Nanobody mutants against an ASCH domain-containing protein

Target, an ASCH domain-containing protein from the TACK group: MQKKLKFKGKYKEALISGRKKTTLRLSTELKPGDIVILEAGEEELGEAVIERVLDIRIEELTDKHAAEDGFSSKAELLRELKSIYGSSVLREGTRLKLIKFELRKGEVGEK

Starting nanobody binder, numbered sequentially along the chain: QVQLQESGGGLVQAGGSLRLSCTASGRTSSILAMGWFRQAPGKDREFVAAIRLGSGSTDNAGSVKGRFTISRDNAKNTVYLQMNSLKPEDTAVYYCAADRSTEPGIAELIDYWGQGTQVTVSS

Predicted complex (target, then binder):
Amino acid sequence: MQKKLKFKGKYKEALISGRKKTTLRLSTELKPGDIVILEAGEEELGEAVIERVLDIRIEELTDKHAAEDGFSSKAELLRELKSIYGSSVLREGTRLKLIKFELRKGEVGEK
Amino acid sequence: QVQLQESGGGLVQAGGSLRLSCTASGRTSSILAMGWFRQAPGKDREFVAAIRLGSGSTDNAGSVKGRFTISRDNAKNTVYLQMNSLKPEDTAVYYCAADRSTEPGIAELIDYWGQGTQVTVSS
Repeated sequence: MQKKLKFKGKYKEALISGRKKTTLRLSTELKPGDIVILEAGEEELGEAVIERVLDIRIEELTDKHAAEDGFSSKAELLRELKSIYGSSVLREGTRLKLIKFELRKGEVGEK
Repeated sequence: QVQLQESGGGLVQAGGSLRLSCTASGRTSSILAMGWFRQAPGKDREFVAAIRLGSGSTDNAGSVKGRFTISRDNAKNTVYLQMNSLKPEDTAVYYCAADRSTEPGIAELIDYWGQGTQVTVSS
């Protein structure tokens, strides 16, 4: 069964354009080299290759991490994480998985 | 269609324990992860714990780590949440969740929800 990596529909344009090339999750079984179907708002966007999976603590997030995640700032990224996981995610020492992926062009009709 | 049925909620004193169960029925072959979310009055639904049905790997929210344990019985299509060292802050409606992905921690992305079971922890 092909694994899916799911996103809120609001991230569709950022995923297609490549502005969003990471996601932060509490945990994952995904490994570098895995092929997944990206899905945003129940719409399949195509196949993506998982390039990296890194452990990162909440206090280690930067504006650069935020930009690669599709946000204009660390503050916006943290607000989204709080909205998703609740305020406990912002506690110092909280560990997240930073998943970097690349959407394959031409696998599903994009644009 | 998948139906989720929770059981095991109730009233318990602080420091006590409860065990929640959730059984999936219907077209369950597509379900890759199951878990629990909770919602206290006036608050958003928050992630509690999840288990991947294939590997058995688990995840817990920081607020319950070390106190709550999720487990599975795939033969019965059932997951359990063992809740120990309960605190008044754990008082909430607990919702079973099932998802067709292995990344089940985001409430807005969950495919199937149970009706919820009330857990009340008295001081």

Every structure and outcome here is computed, and none is measured.

1. Q: Does S30T make this nanobody a better binder? A: No, predicted binding is about the same. Binder S30, in CDR1, only grazes target M1, and the slightly bulkier threonine makes no lasting contact. The starting design remains the best design so far.

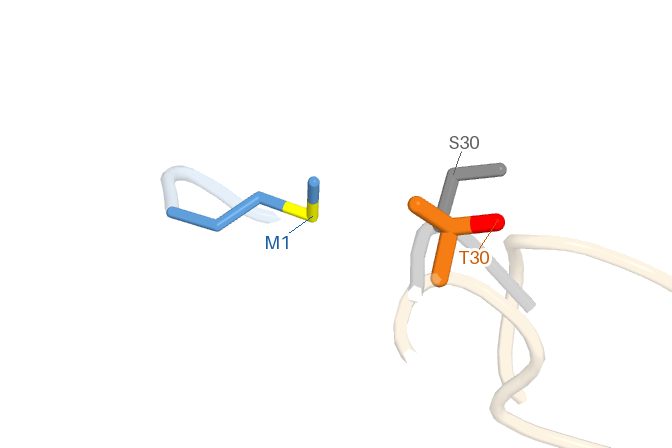
S30T near target M1, with the old side chain gray, the new one orange and the target blue. Each close-up shows one of several predicted models, with close polar atoms joined by dashes; the discussion ignores those that don't recur across predictions.

2. Q: What does S29F/S30A do to affinity for the target? A: It leaves predicted affinity much as it is. Both CDR1 serines brush target M1, and neither replacement holds a contact. Even an aromatic ring finds no partner here, suggesting that these positions are peripheral. Neither replacement is kept.

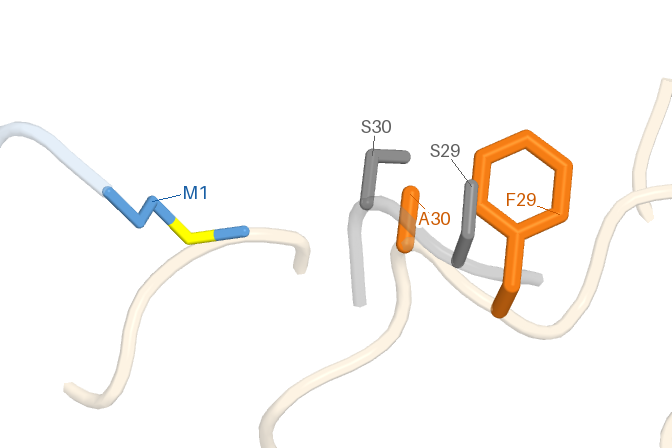
S29F/S30A beside target M1.

3. Q: Does S55V reduce binding to the target? A: Yes, it reduces predicted binding. Binder S55, in CDR2, hydrogen-bonds to target E29. Valine has no hydroxyl to offer that carboxylate, which probably explains the decline, although the mutant cannot be placed reliably on the target. Serine stays.

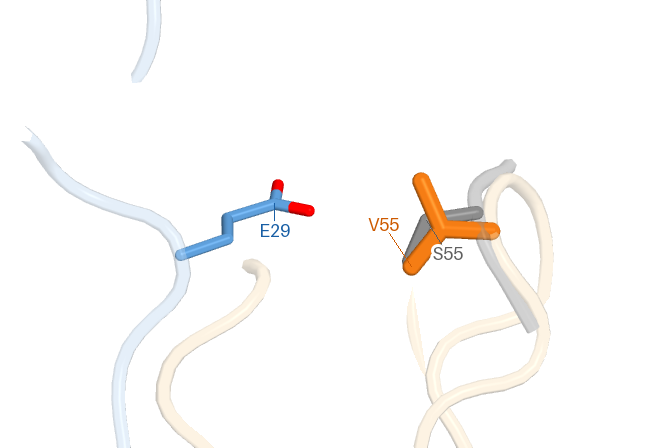
S55V beside target E29.

4. Q: Does G105A/I106L leave affinity intact? A: Yes, predicted affinity is essentially intact. In CDR3, binder G105 skims target I84 and Y85, whereas alanine skims target K6. Binder I106 rests against target R25, I84 and Y85, while leucine lies against K8 and I84. One packing arrangement seems to substitute for another, and the starting design stands.

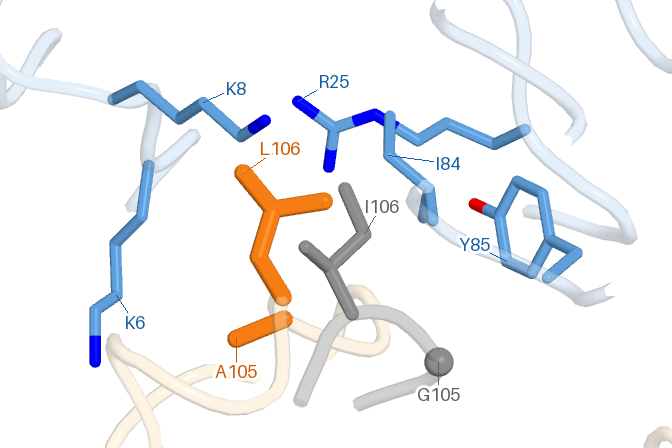
G105A/I106L among target K6, K8, R25, I84 and Y85.

5. Q: S30K: keep or toss, binding-wise? A: Either, since predicted binding hardly changes. The longer lysine settles against target M1, which serine only grazes, but contact with this end of the target chain appears to be worth little. The replacement is not carried forward.

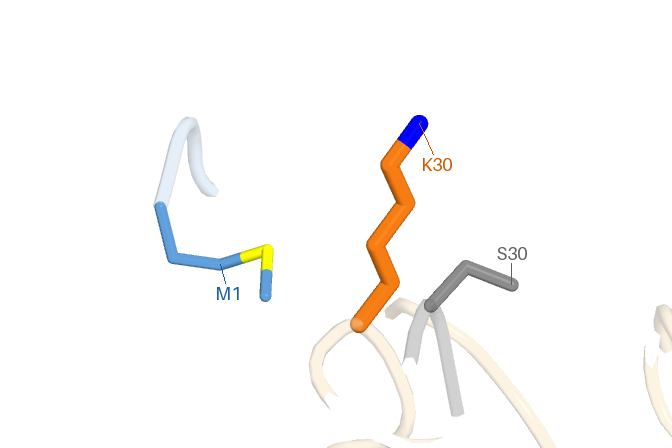
S30K beside target M1.

6. Q: Should the I106S mutant bind worse than the best design so far? A: No, it is expected to bind about as well. Serine retains contact with target I84 but gives up isoleucine's packing against target R25 and Y85. Meanwhile, binder E103 gains packing against target L5 and a backbone hydrogen bond to target R25, which may compensate. Isoleucine stays.

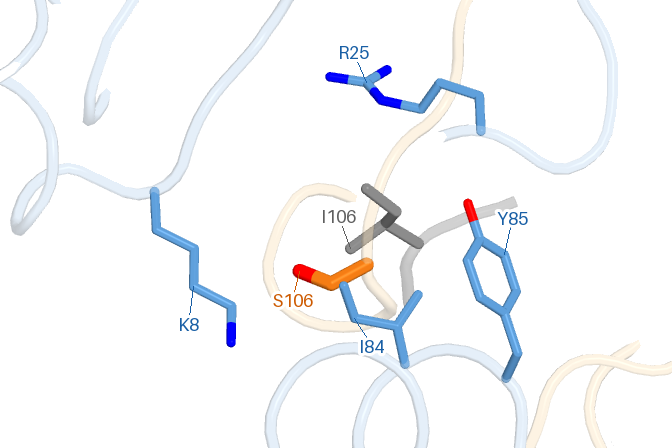
I106S among target K8, R25, I84 and Y85.

7. Q: Does D59R/D111N make a better binder? A: No, a far worse one is predicted, with no dependable bound model. Binder D59 contacts target L26 and hydrogen-bonds to target S27, while binder D111 forms a salt bridge with target K6. Removing both negative charges and adding a positive one plausibly suits this basic surface poorly, but the two effects cannot be separated. Both replacements are dropped.

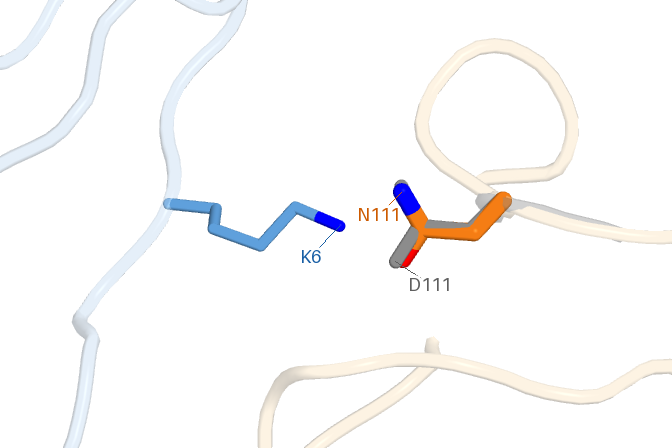
D111N near target K6, with the mutant laid onto the earlier design's pose.

8. Q: What does D99Q do to affinity? A: It raises predicted affinity. Binder D99, in CDR3, forms a salt bridge with target K6, whereas neutral glutamine has no persistent target contact. Binder L109 also loses its backbone hydrogen bond to that lysine, while binder E103 gains packing against target R25. The loop may settle more favorably, but the contacts alone do not explain the gain. The D99Q mutant becomes the best design so far.

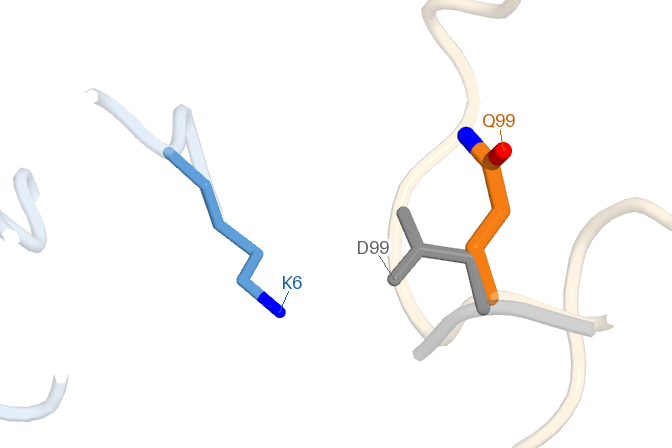
D99Q beside target K6.

9. Q: Does adding I110M reduce binding? A: Yes, predicted binding falls sharply, and the mutant's placement is uncertain. Binder I110 has no stable contact with the target, so no lost interaction accounts for this. Its branched side chain may support the shape of CDR3 in a way that flexible methionine cannot. Isoleucine is retained.

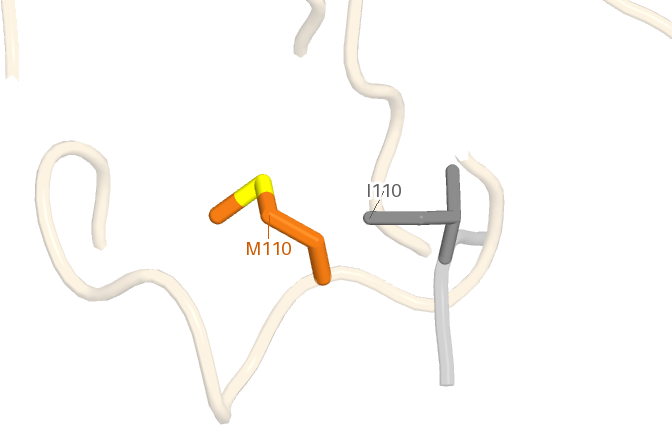
I110M, with no target residue close enough to be drawn.

10. Q: Does S101R/D111N leave affinity intact? A: No, predicted affinity drops steeply, and no convincing complex emerges. Binder S101 lies against target K6, with which binder D111 forms a salt bridge. The mutant puts a positive charge near that lysine while removing its acidic partner. D111N now appears in two poor mutants, making it suspect, though neither isolates it. The pair is discarded.

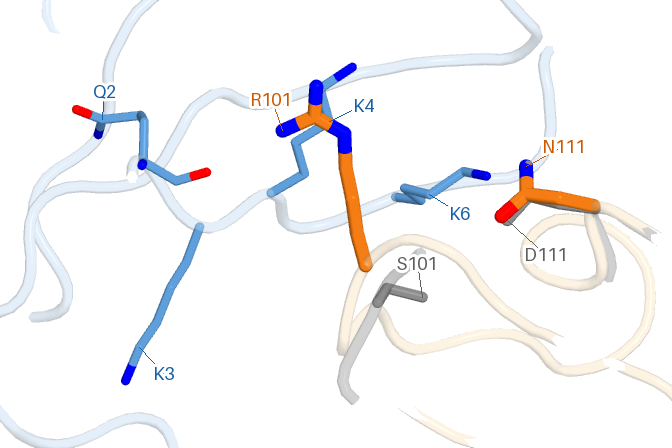
S101R/D111N laid onto the earlier design's pose, near target Q2, K3, K4 and K6.

11. Q: T102S/G105L: keep or toss? A: Toss; predicted binding worsens. Binder T102 has no regular contact, and serine just reaches target E29. Binder G105 brushes target L26, I84 and Y85, but leucine brushes only Y85. Elsewhere, binder S101 and E103 lose packing against target K6 and R25, respectively. Binder D59 and P104 gain packing against target L26 and R25, and binder G62 gains a backbone hydrogen bond to target R91. These mixed shifts offer no clear cause.

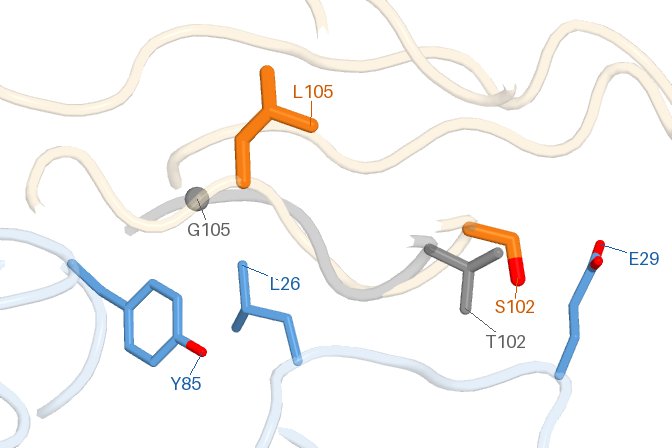
T102S/G105L with target L26, E29 and Y85.

12. Q: Should the L53W/P104I mutant bind worse than the best design so far? A: Yes, it is expected to bind far worse, and its position on the target is unresolved. Binder L53 holds no target contact, and binder P104 only skims target L26, S27 and Y85. Tryptophan might crowd CDR2, or losing proline might loosen CDR3, but the contacts cannot tell us. Neither replacement is kept.

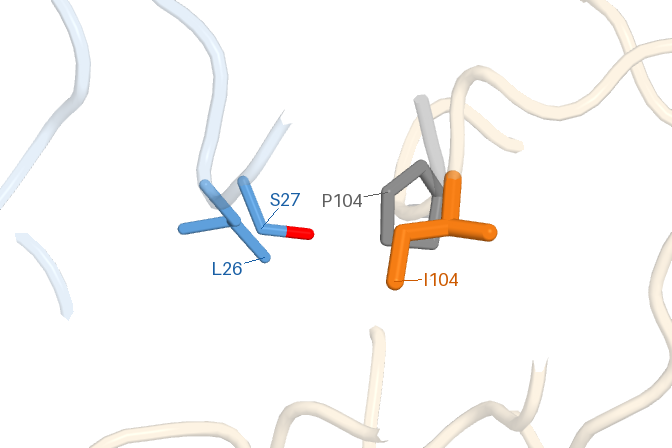
P104I near target L26 and S27.

13. Q: Does S55R/E103I make a better binder? A: No, a much worse one by prediction, with no trustworthy bound arrangement. Binder S55 hydrogen-bonds to target E29, and binder E103 lies against target R25 and T28, hydrogen-bonding to the latter. Isoleucine's side chain cannot make that bond, and arginine may be too long for serine's place despite complementing the target's glutamate. Either could be responsible, and both are dropped.

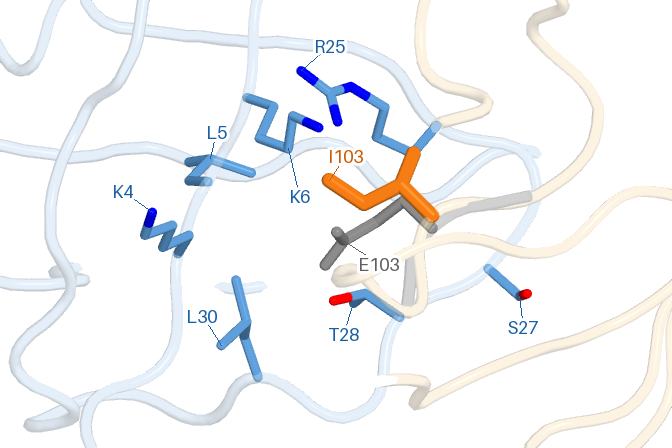
E103I laid onto the earlier design's pose, with target residues including K6, R25, S27 and T28.

14. Q: What does P104R/I106H do to affinity? A: It greatly reduces predicted affinity, leaving the binding mode unclear. Binder P104 lightly touches target L26, S27 and Y85, while binder I106 sits against target R25, I84 and Y85. Arginine could relax the loop and repel target R25. The earlier tolerance of leucine and serine at binder position 106 points toward P104R, without clearing histidine. The pair is rejected.

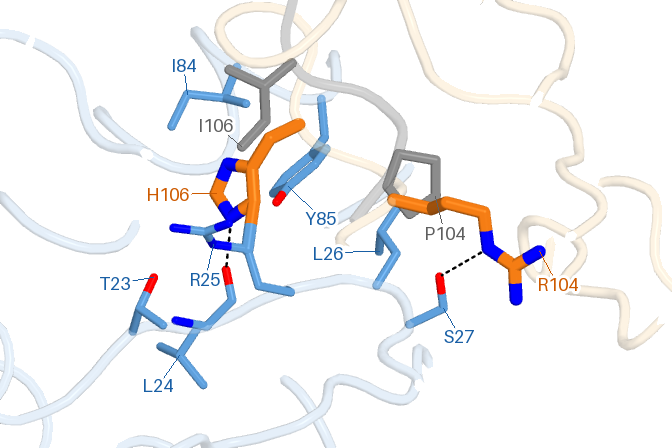
P104R/I106H with target residues including R25, L26, S27, I84 and Y85.

15. Q: Does D59F/G105F reduce binding? A: No, it greatly increases predicted binding. Binder position 59 trades a hydrogen bond to target S27 for aromatic packing against it. Binder F105 has no sustained contact, where glycine grazes target L26, I84 and Y85. Binder E103 gains a hydrogen bond to the backbone of target E29, and binder P104 and I106 gain packing against target R25 and K8, respectively. Packing is lost between binder S101 and target K6, and between binder E103 and I106 and target R25. The ring at position 59, a reshaped CDR3 or both could underlie the gain. Both replacements join D99Q in the best design so far.

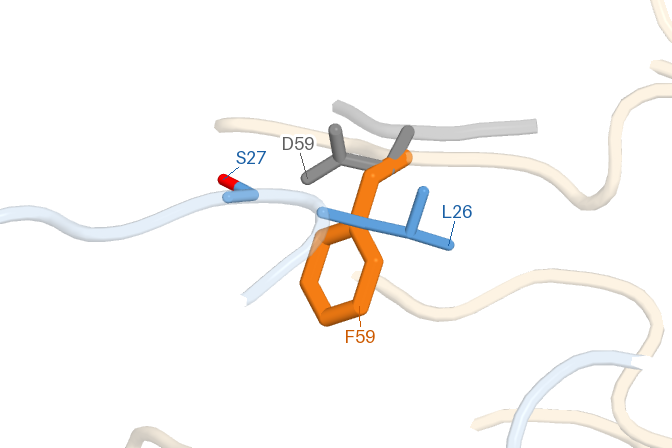
D59F beside target L26 and S27.

16. Q: Does S55R/E103K leave affinity intact? A: No, predicted affinity plunges, and the complex cannot be modelled with confidence. Binder E103 now forms a salt bridge with target R25 and hydrogen-bonds to target T28 and the E29 backbone. Lysine reverses its charge, probably turning attraction into repulsion. S55R also removes the hydroxyl that bonds to target E29, so the blame may be shared. Neither is kept.

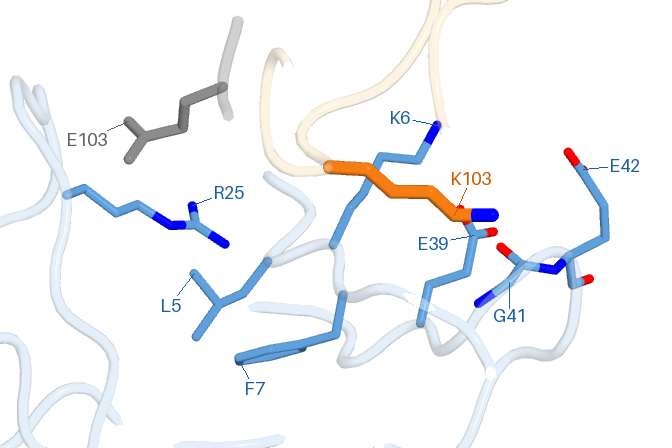
E103K laid onto the earlier design's pose, with target residues including K6, R25, E39 and E42.

The best design overall carries D59F/D99Q/G105F. It is predicted to bind far better than the start, with moderate confidence in its modelled interface.

Final sequence: QVQLQESGGGLVQAGGSLRLSCTASGRTSSILAMGWFRQAPGKDREFVAAIRLGSGSTFNAGSVKGRFTISRDNAKNTVYLQMNSLKPEDTAVYYCAAQRSTEPFIAELIDYWGQGTQVTVSS

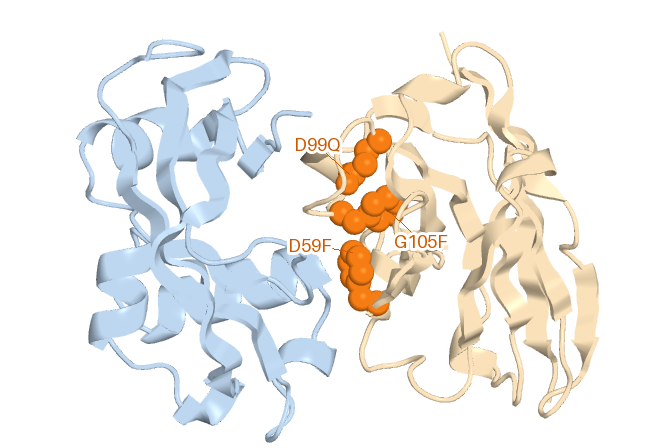
The final complex, with the target pale blue, the binder pale orange and the D59F/D99Q/G105F side chains as orange spheres.

The predictions favor a binder that engages the target's R25 to E29 stretch with polar groups and neighboring packing. In CDR2, this means small hydroxyl side chains at 55 and 57 for target E29, with R52 hydrogen-bonding to target S27. Binder F47 and F59 supply aromatic packing against target L26 and S27, while the backbones of binder G62 and S63 bond to target S88.

In CDR3, they favor acidic E103 facing target R25 and T28, P104 against that arginine, and acidic E108 paired with target K8. Hydrophobic binder L109 covers target K6 and F7. Binder I106 meets target K8, I84 and Y85, although leucine and serine are tolerated there in the starting background. Binder Q99, I110 and, together with F59, F105 are favored without steady contacts of their own.

The replacements tried at binder positions 29 and 30 offer no predicted gain. The predictions argue against S55V, I110M and T102S/G105L. They also discourage replacing binder E103, P104 or D111, or adding positive charge near target K6 and R25, though that evidence comes only from paired replacements.